# A helical minibinder against the SRPX2 HYR domain

The starting design is a 92-residue minibinder that lays two helices against the strands and loops of its target, the HYR domain of human Sushi repeat-containing protein SRPX2.

Starting design: SRRNRFYKKFYKRQKKRLDELKDKVDKIDDNTSIDDVIDIIFELRNLIQNVKQNLEDVTDPKIKKKFKKLLKKAEKLLKKAEKLLKKLKAKQ

Target: VDIDPPKIRCPHSREKMAEPEKLTARVYWDPPLVKDSADGTITRVTLRGPEPGSHFPEGEHVIRYTAYDRAYNRASCKFIVKVQV

Predicted complex (target, then binder):
């Protein structure tokens, strides 16, 4: 059945205060939770946005993950990294 | 200070999240789906991670104590949820 895309759950949106005497914060997160679809193994997960452990300036930063399965289905999720200065 | 004001508000938000997660864990029973329990565990790990990362920079001892107490409760709840998941998987 070709209509069952993979299921993906992004890390929870998170917030951090800039590091002392800095205008940025290092923010890390674990990989998204990816669940197999009915007809295929997950073959690839891609990231759009800064990588985990990057130094983020003030503001809200969108991180997007997309998972693909062997049956050419895909699913995406996103979350926000918020940094205050 | 501005930093301490942020941490106090952050603490309140995380405590509310933890209370909601505790209610979810307390409601886990034999009819709860494995996927739902996995999701609860994922949320708990995300909460713990966010609190730990902010705690690294906290200097106010009262705020630090609050963060550490919150982490202790969250980690205990996480272990409880992980045990429940193991039990549910054993029944499959």

On binder helix 1, R3 and F6 gather around target M17. Helix 2 covers a longer stretch: binder F42 rests between target R9 and L33, N46 and Q49 hydrogen bond to target R14, Q53 and N54 engage the target backbone, and D57 pairs with target K16.

All structures and binding outcomes here are computational estimates, and none has been measured. Each mutant carries binder substitutions made on the incumbent, the best design so far, and is compared with it.

## The central patch and the target's E15 to M17 strand

Q: What follows from R to Q at position 17, F to E at position 42 and Q to H at position 49?

A: The mutant is predicted to bind far worse, so the start remains the incumbent. Binder F42 covers target R9, C10, P11, P32 and L33, whereas glutamate reaches only L33. Binder Q17 lets go of target H12, and H49 keeps a hydrogen bond to target R14 but loses the one to D30. Putting a charge on a largely nonpolar patch is a plausible cause, though it is not tested alone.

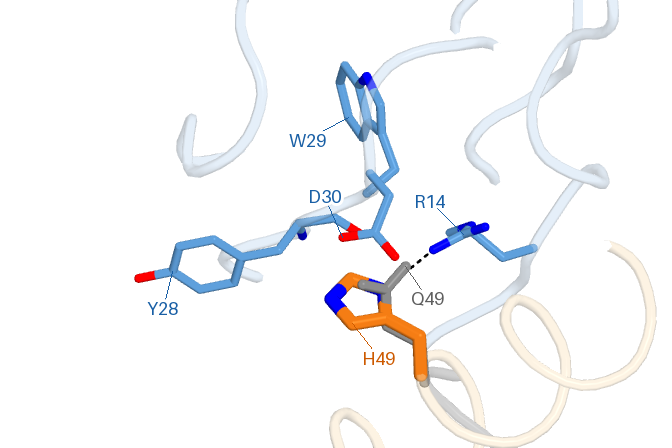
Q to H at binder position 49, with the old side chain gray, the new one orange, and target R14, Y28, W29 and D30 blue. Each close-up shows one of several predicted models, with close polar atoms joined by dashes; the description keeps to bonds found in a majority of the models.

Q: How does the binder fare with F to T at position 6 and N to S at position 54?

A: The calculation strongly disfavors the pair, and it is dropped. Binder F6 lies across target E15, K16, M17 and Q84, while N54 hydrogen bonds to the backbone of target E15. The smaller replacements may fall short of these partners, but the mutant cannot be placed reliably enough to tell.

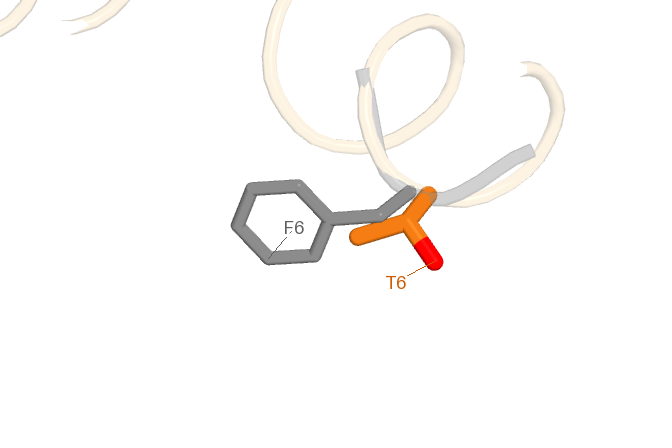
F to T at binder position 6, with the old binder overlaid on the new pose and no target residue near enough to draw.

Q: What about R to V at position 3, N to H at position 46 and N to L at position 54?

A: This mutant underperforms badly in silico and is discarded. Binder R3, N46 and N54 hydrogen bond to the backbone of target A18, H12 and E15, respectively. Valine and leucine side chains cannot form such bonds, which may contribute, although the new binding geometry is uncertain.

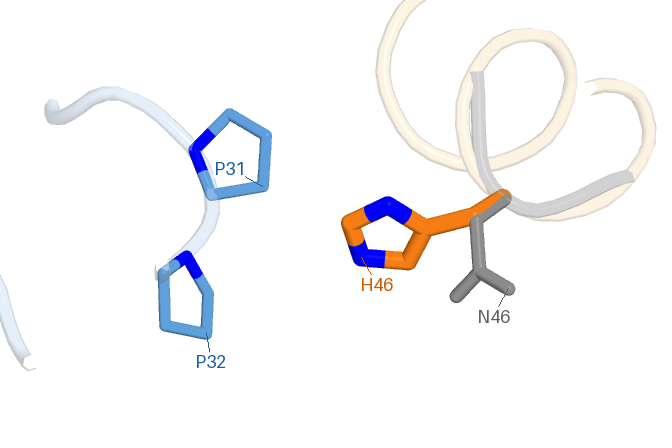
N to H at binder position 46 near target P31 and P32, with the old binder overlaid on the new pose.

## The Y28 loop and the target's charged surface

Q: Suppose the substitutions are D to E at position 35 and Q to F at position 53. What results?

A: They are computed to be highly unfavorable, and the incumbent stays. Binder E35 gains salt bridges to target K7 and K35. Binder F53 lies against target R14, K16, V27 and Y28, but gives up glutamine's hydrogen bonds to the backbone of target R26 and Y28. Added surface contact may be a poor trade for those bonds.

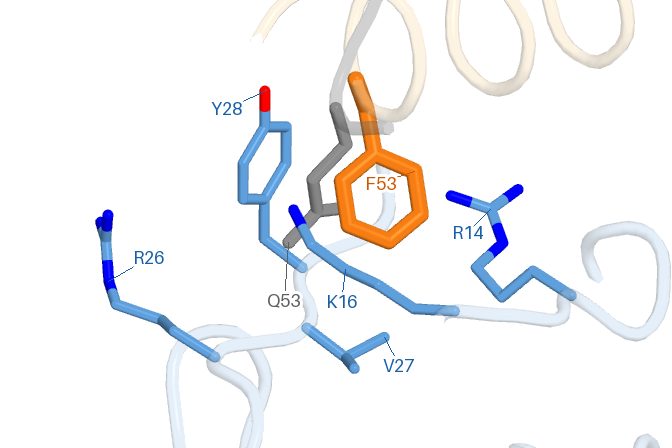
Q to F at binder position 53, among target R14, K16, R26, V27 and Y28.

Q: And if Q to F at position 53 comes with D to Q at position 39 and N to Q at position 54?

A: Predicted binding is again much worse, and nothing is kept. The mutant has no dependable placement on the target. It lacks the binder D39 charge that pairs with target R9, and alters both neighboring amides that engage the target backbone. Binder F53 is a shared suspect in this mutant and the previous one, but is never isolated.

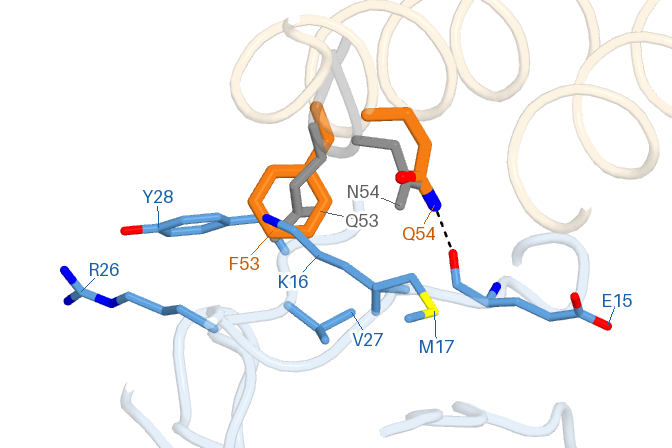
Q to F at binder position 53 and N to Q at position 54, with target E15, K16, M17, R26, V27 and Y28.

Q: What is the effect of R to K at position 5 and R to E at position 13?

A: The mutant slightly outperforms the start in silico and becomes the incumbent. Binder position 5 has no lasting target contact in either form, and position 13 loses its salt bridge to target E15. The contacts do not explain the gain, but they suggest that this bridge is dispensable.

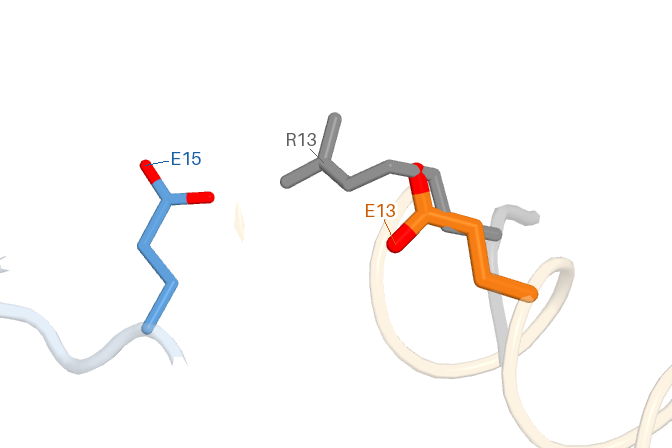
R to E at binder position 13, shown with target E15.

Q: How do R to Y at position 3, F to E at position 42 and Q to N at position 53 compare?

A: They are heavily disfavored by the calculation and left behind. In the incumbent, binder R3 meets target M17, A18 and P20, F42 covers the patch around target P11, and Q53 bonds to the backbone of target Y28. The mutant's own contacts are too uncertain to read. Both mutants with binder E42 fare very poorly, consistent with a preference for a nonpolar ring there.

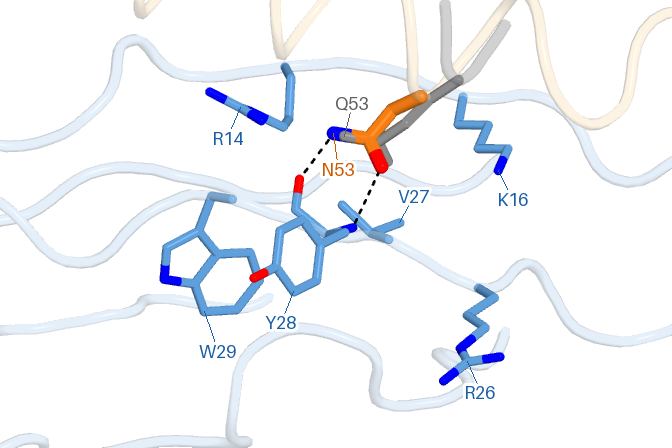
Q to N at binder position 53, with target R14, K16, R26, V27, Y28 and W29.

## Helix 2 against target W29, K35 and R14

Q: What comes of D to V at position 39, Q to L at position 49 and F to M at position 67?

A: This mutant is predicted to bind better and takes over as incumbent. Binder Q49, which by now only grazes target R14 and Y28, gives way to a leucine resting on target Y28 and W29. Binder V39 trades salt bridges with target R9 and K35 for simple contact with R9, while position 67 stays off the interface. Leucine's fit with aromatic rings is a reasonable explanation, though any of the three substitutions could contribute.

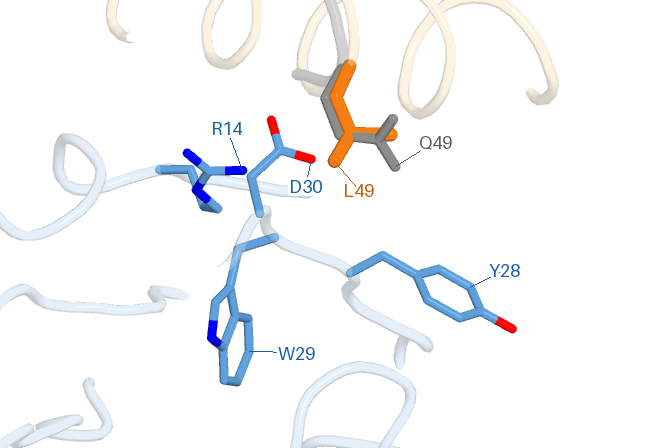
Q to L at binder position 49, beside target R14, Y28, W29 and D30.

Q: What does I to E at position 38 do alone?

A: It is computed to be slightly favorable and is carried forward. The binder's isoleucine touches target L33, whereas glutamate forms a salt bridge with target K35. A close approach between binder E13 and the similarly charged target E15 also disappears. The small gain belongs to this substitution, probably through the new charge pair.

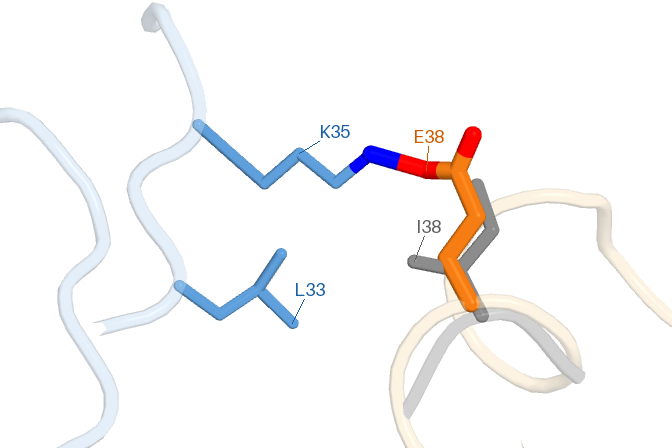
I to E at binder position 38, with target L33 and K35.

Q: Consider E to D at position 43, N to D at position 46 and K to Q at position 68. How do they fare?

A: The calculation favors them, and all three join the incumbent. Binder D46 stays against target P11, turns a hydrogen bond with target R14 into a salt bridge, and bonds to the backbone of target H12. Binder D43 preserves the bridge to target R9, and position 68 makes no persistent contact. Aspartate adds a complementary charge in nearly the shape of asparagine, making it a likely but unproven contributor.

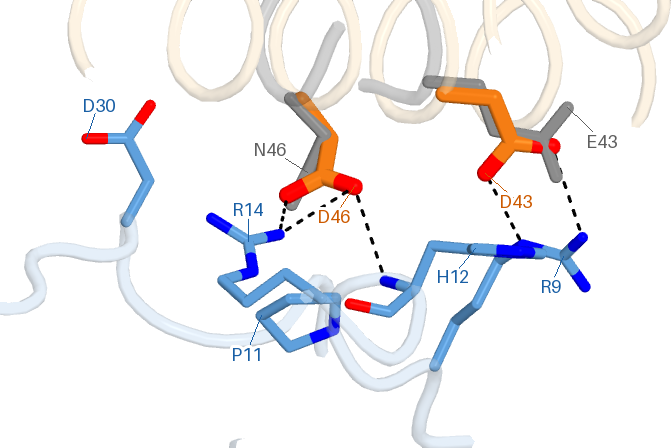
N to D at binder position 46 and E to D at position 43, with target R9, P11, H12, R14 and D30.

## The target's H12 loop and the flanks of the site

Q: Do R to Y at position 17 and K to A at position 91 change the prediction?

A: Predicted binding is about the same, so the incumbent stands. Binder Y17 leans on target H12 as arginine does, and position 91 is outside the interface either way. One large side chain seems able to stand in for the other.

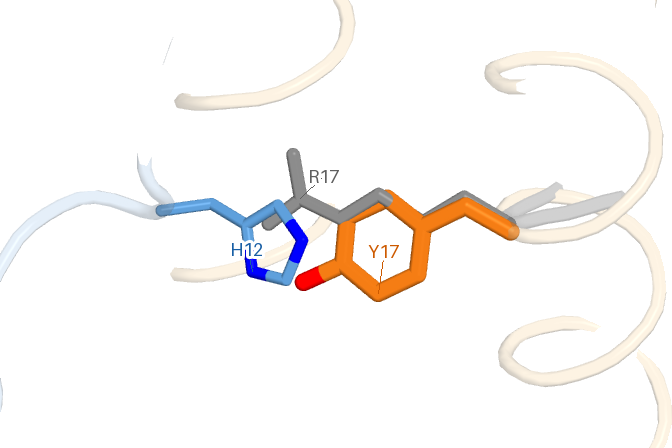
R to Y at binder position 17, next to target H12.

Q: What happens with D to W at position 35, D to Q at position 46 and Q to D at position 53?

A: The mutant roughly ties in silico and is not adopted. Binder W35 spreads over target K7 to R9 and L33 to K35, Q46 hydrogen bonds to target D30, and D53 retains the bond to the target Y28 backbone. However, the salt bridges to target K35 and R14 vanish. Gains and losses may cancel.

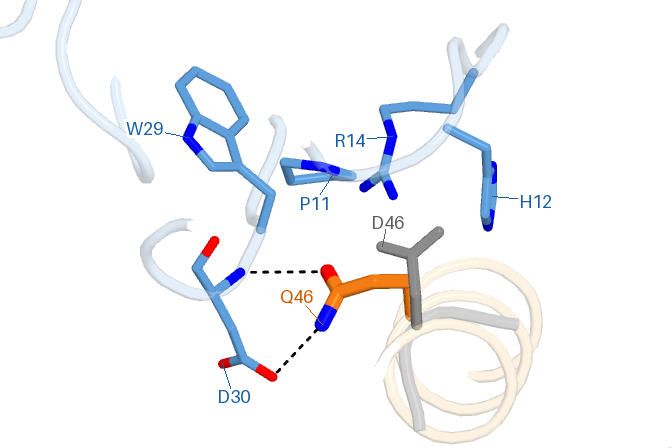
D to Q at binder position 46, with target P11, H12, R14, W29 and D30.

Q: Where do R to Y at position 17, K to Q at position 24 and D to E at position 43 lead?

A: They are computed to be essentially neutral, leaving the incumbent in place. Binder Y17 adds a hydrogen bond to target H12, Q24 finds no stable partner, and E43 still pairs with target R9. Either acid appears to serve at position 43.

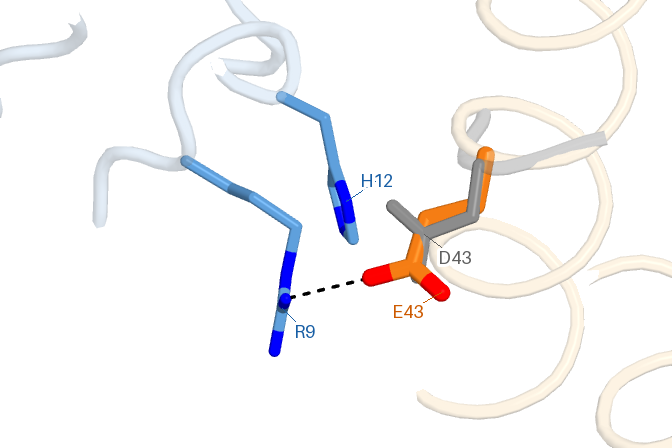
D to E at binder position 43, with target R9 and H12.

Q: How does the design respond to F to I at position 6, Y to D at position 7 and N to W at position 50?

A: It underperforms slightly in silico, and the substitutions are set aside. Binder I6 keeps only target M17 from phenylalanine's partners, D7 loses a marginal contact, and R3 releases target M17 and A18. Binder W50 settles against target R14, K16 and V27, where asparagine made little contact, perhaps offsetting some of helix 1's losses.

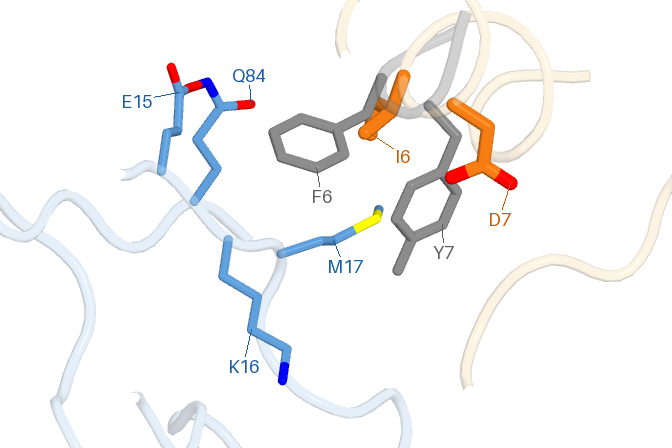
F to I at binder position 6 and Y to D at position 7, with target E15, K16, M17 and Q84.

Q: What of R to Y at position 17, K to T at position 22 and D to K at position 23?

A: The calculation shows no clear preference, and the incumbent is retained. Binder Y17 again takes arginine's place against target H12, while positions 22 and 23 do not engage the target before or after.

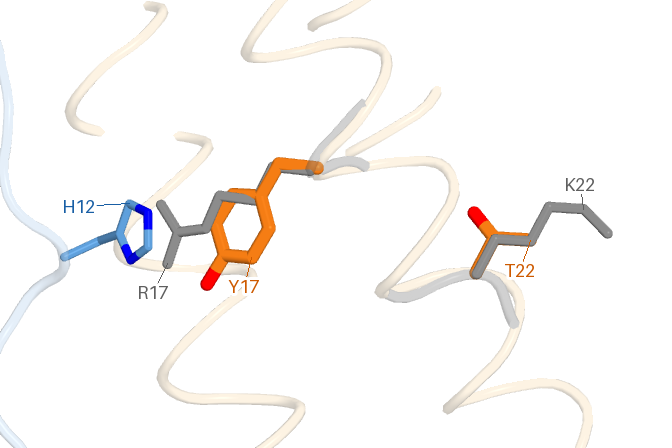
R to Y at binder position 17 and K to T at position 22, with target H12.

## The whole interface

The best design carries K5, E13, E38, V39, D43, D46, L49, M67 and Q68. It is predicted to bind far better than the start, with a confidently modelled interface.

Final design: SRRNKFYKKFYKEQKKRLDELKDKVDKIDDNTSIDDVEVIIFDLRDLILNVKQNLEDVTDPKIKKKMQKLLKKAEKLLKKAEKLLKKLKAKQ

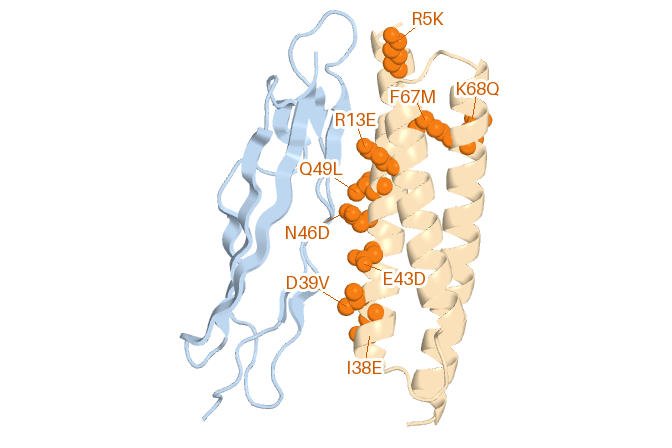
The final complex, with the target pale blue, the binder pale orange and side chains that differ from the start as orange spheres.

The predictions favor nonpolar anchors bordered by acids. Binder F42 covers the patch around target P11 and P32, F6 spans target E15 to M17, and L49 meets target W29. Acidic side chains face the target's positive charges: binder D35 and E38 at target K35, D43 at target R9, D46 at target R14, and D57 at target K16.

They also favor side chains that can hydrogen bond to the target backbone, as binder R3, Q53 and N54 do. Position 17 tolerates arginine or tyrosine. Because most substitutions come in groups, the cautions are inferences: avoid glutamate at position 42, smaller side chains at position 6, and nonpolar replacements at positions 3, 53 and 54, even when they offer more contact.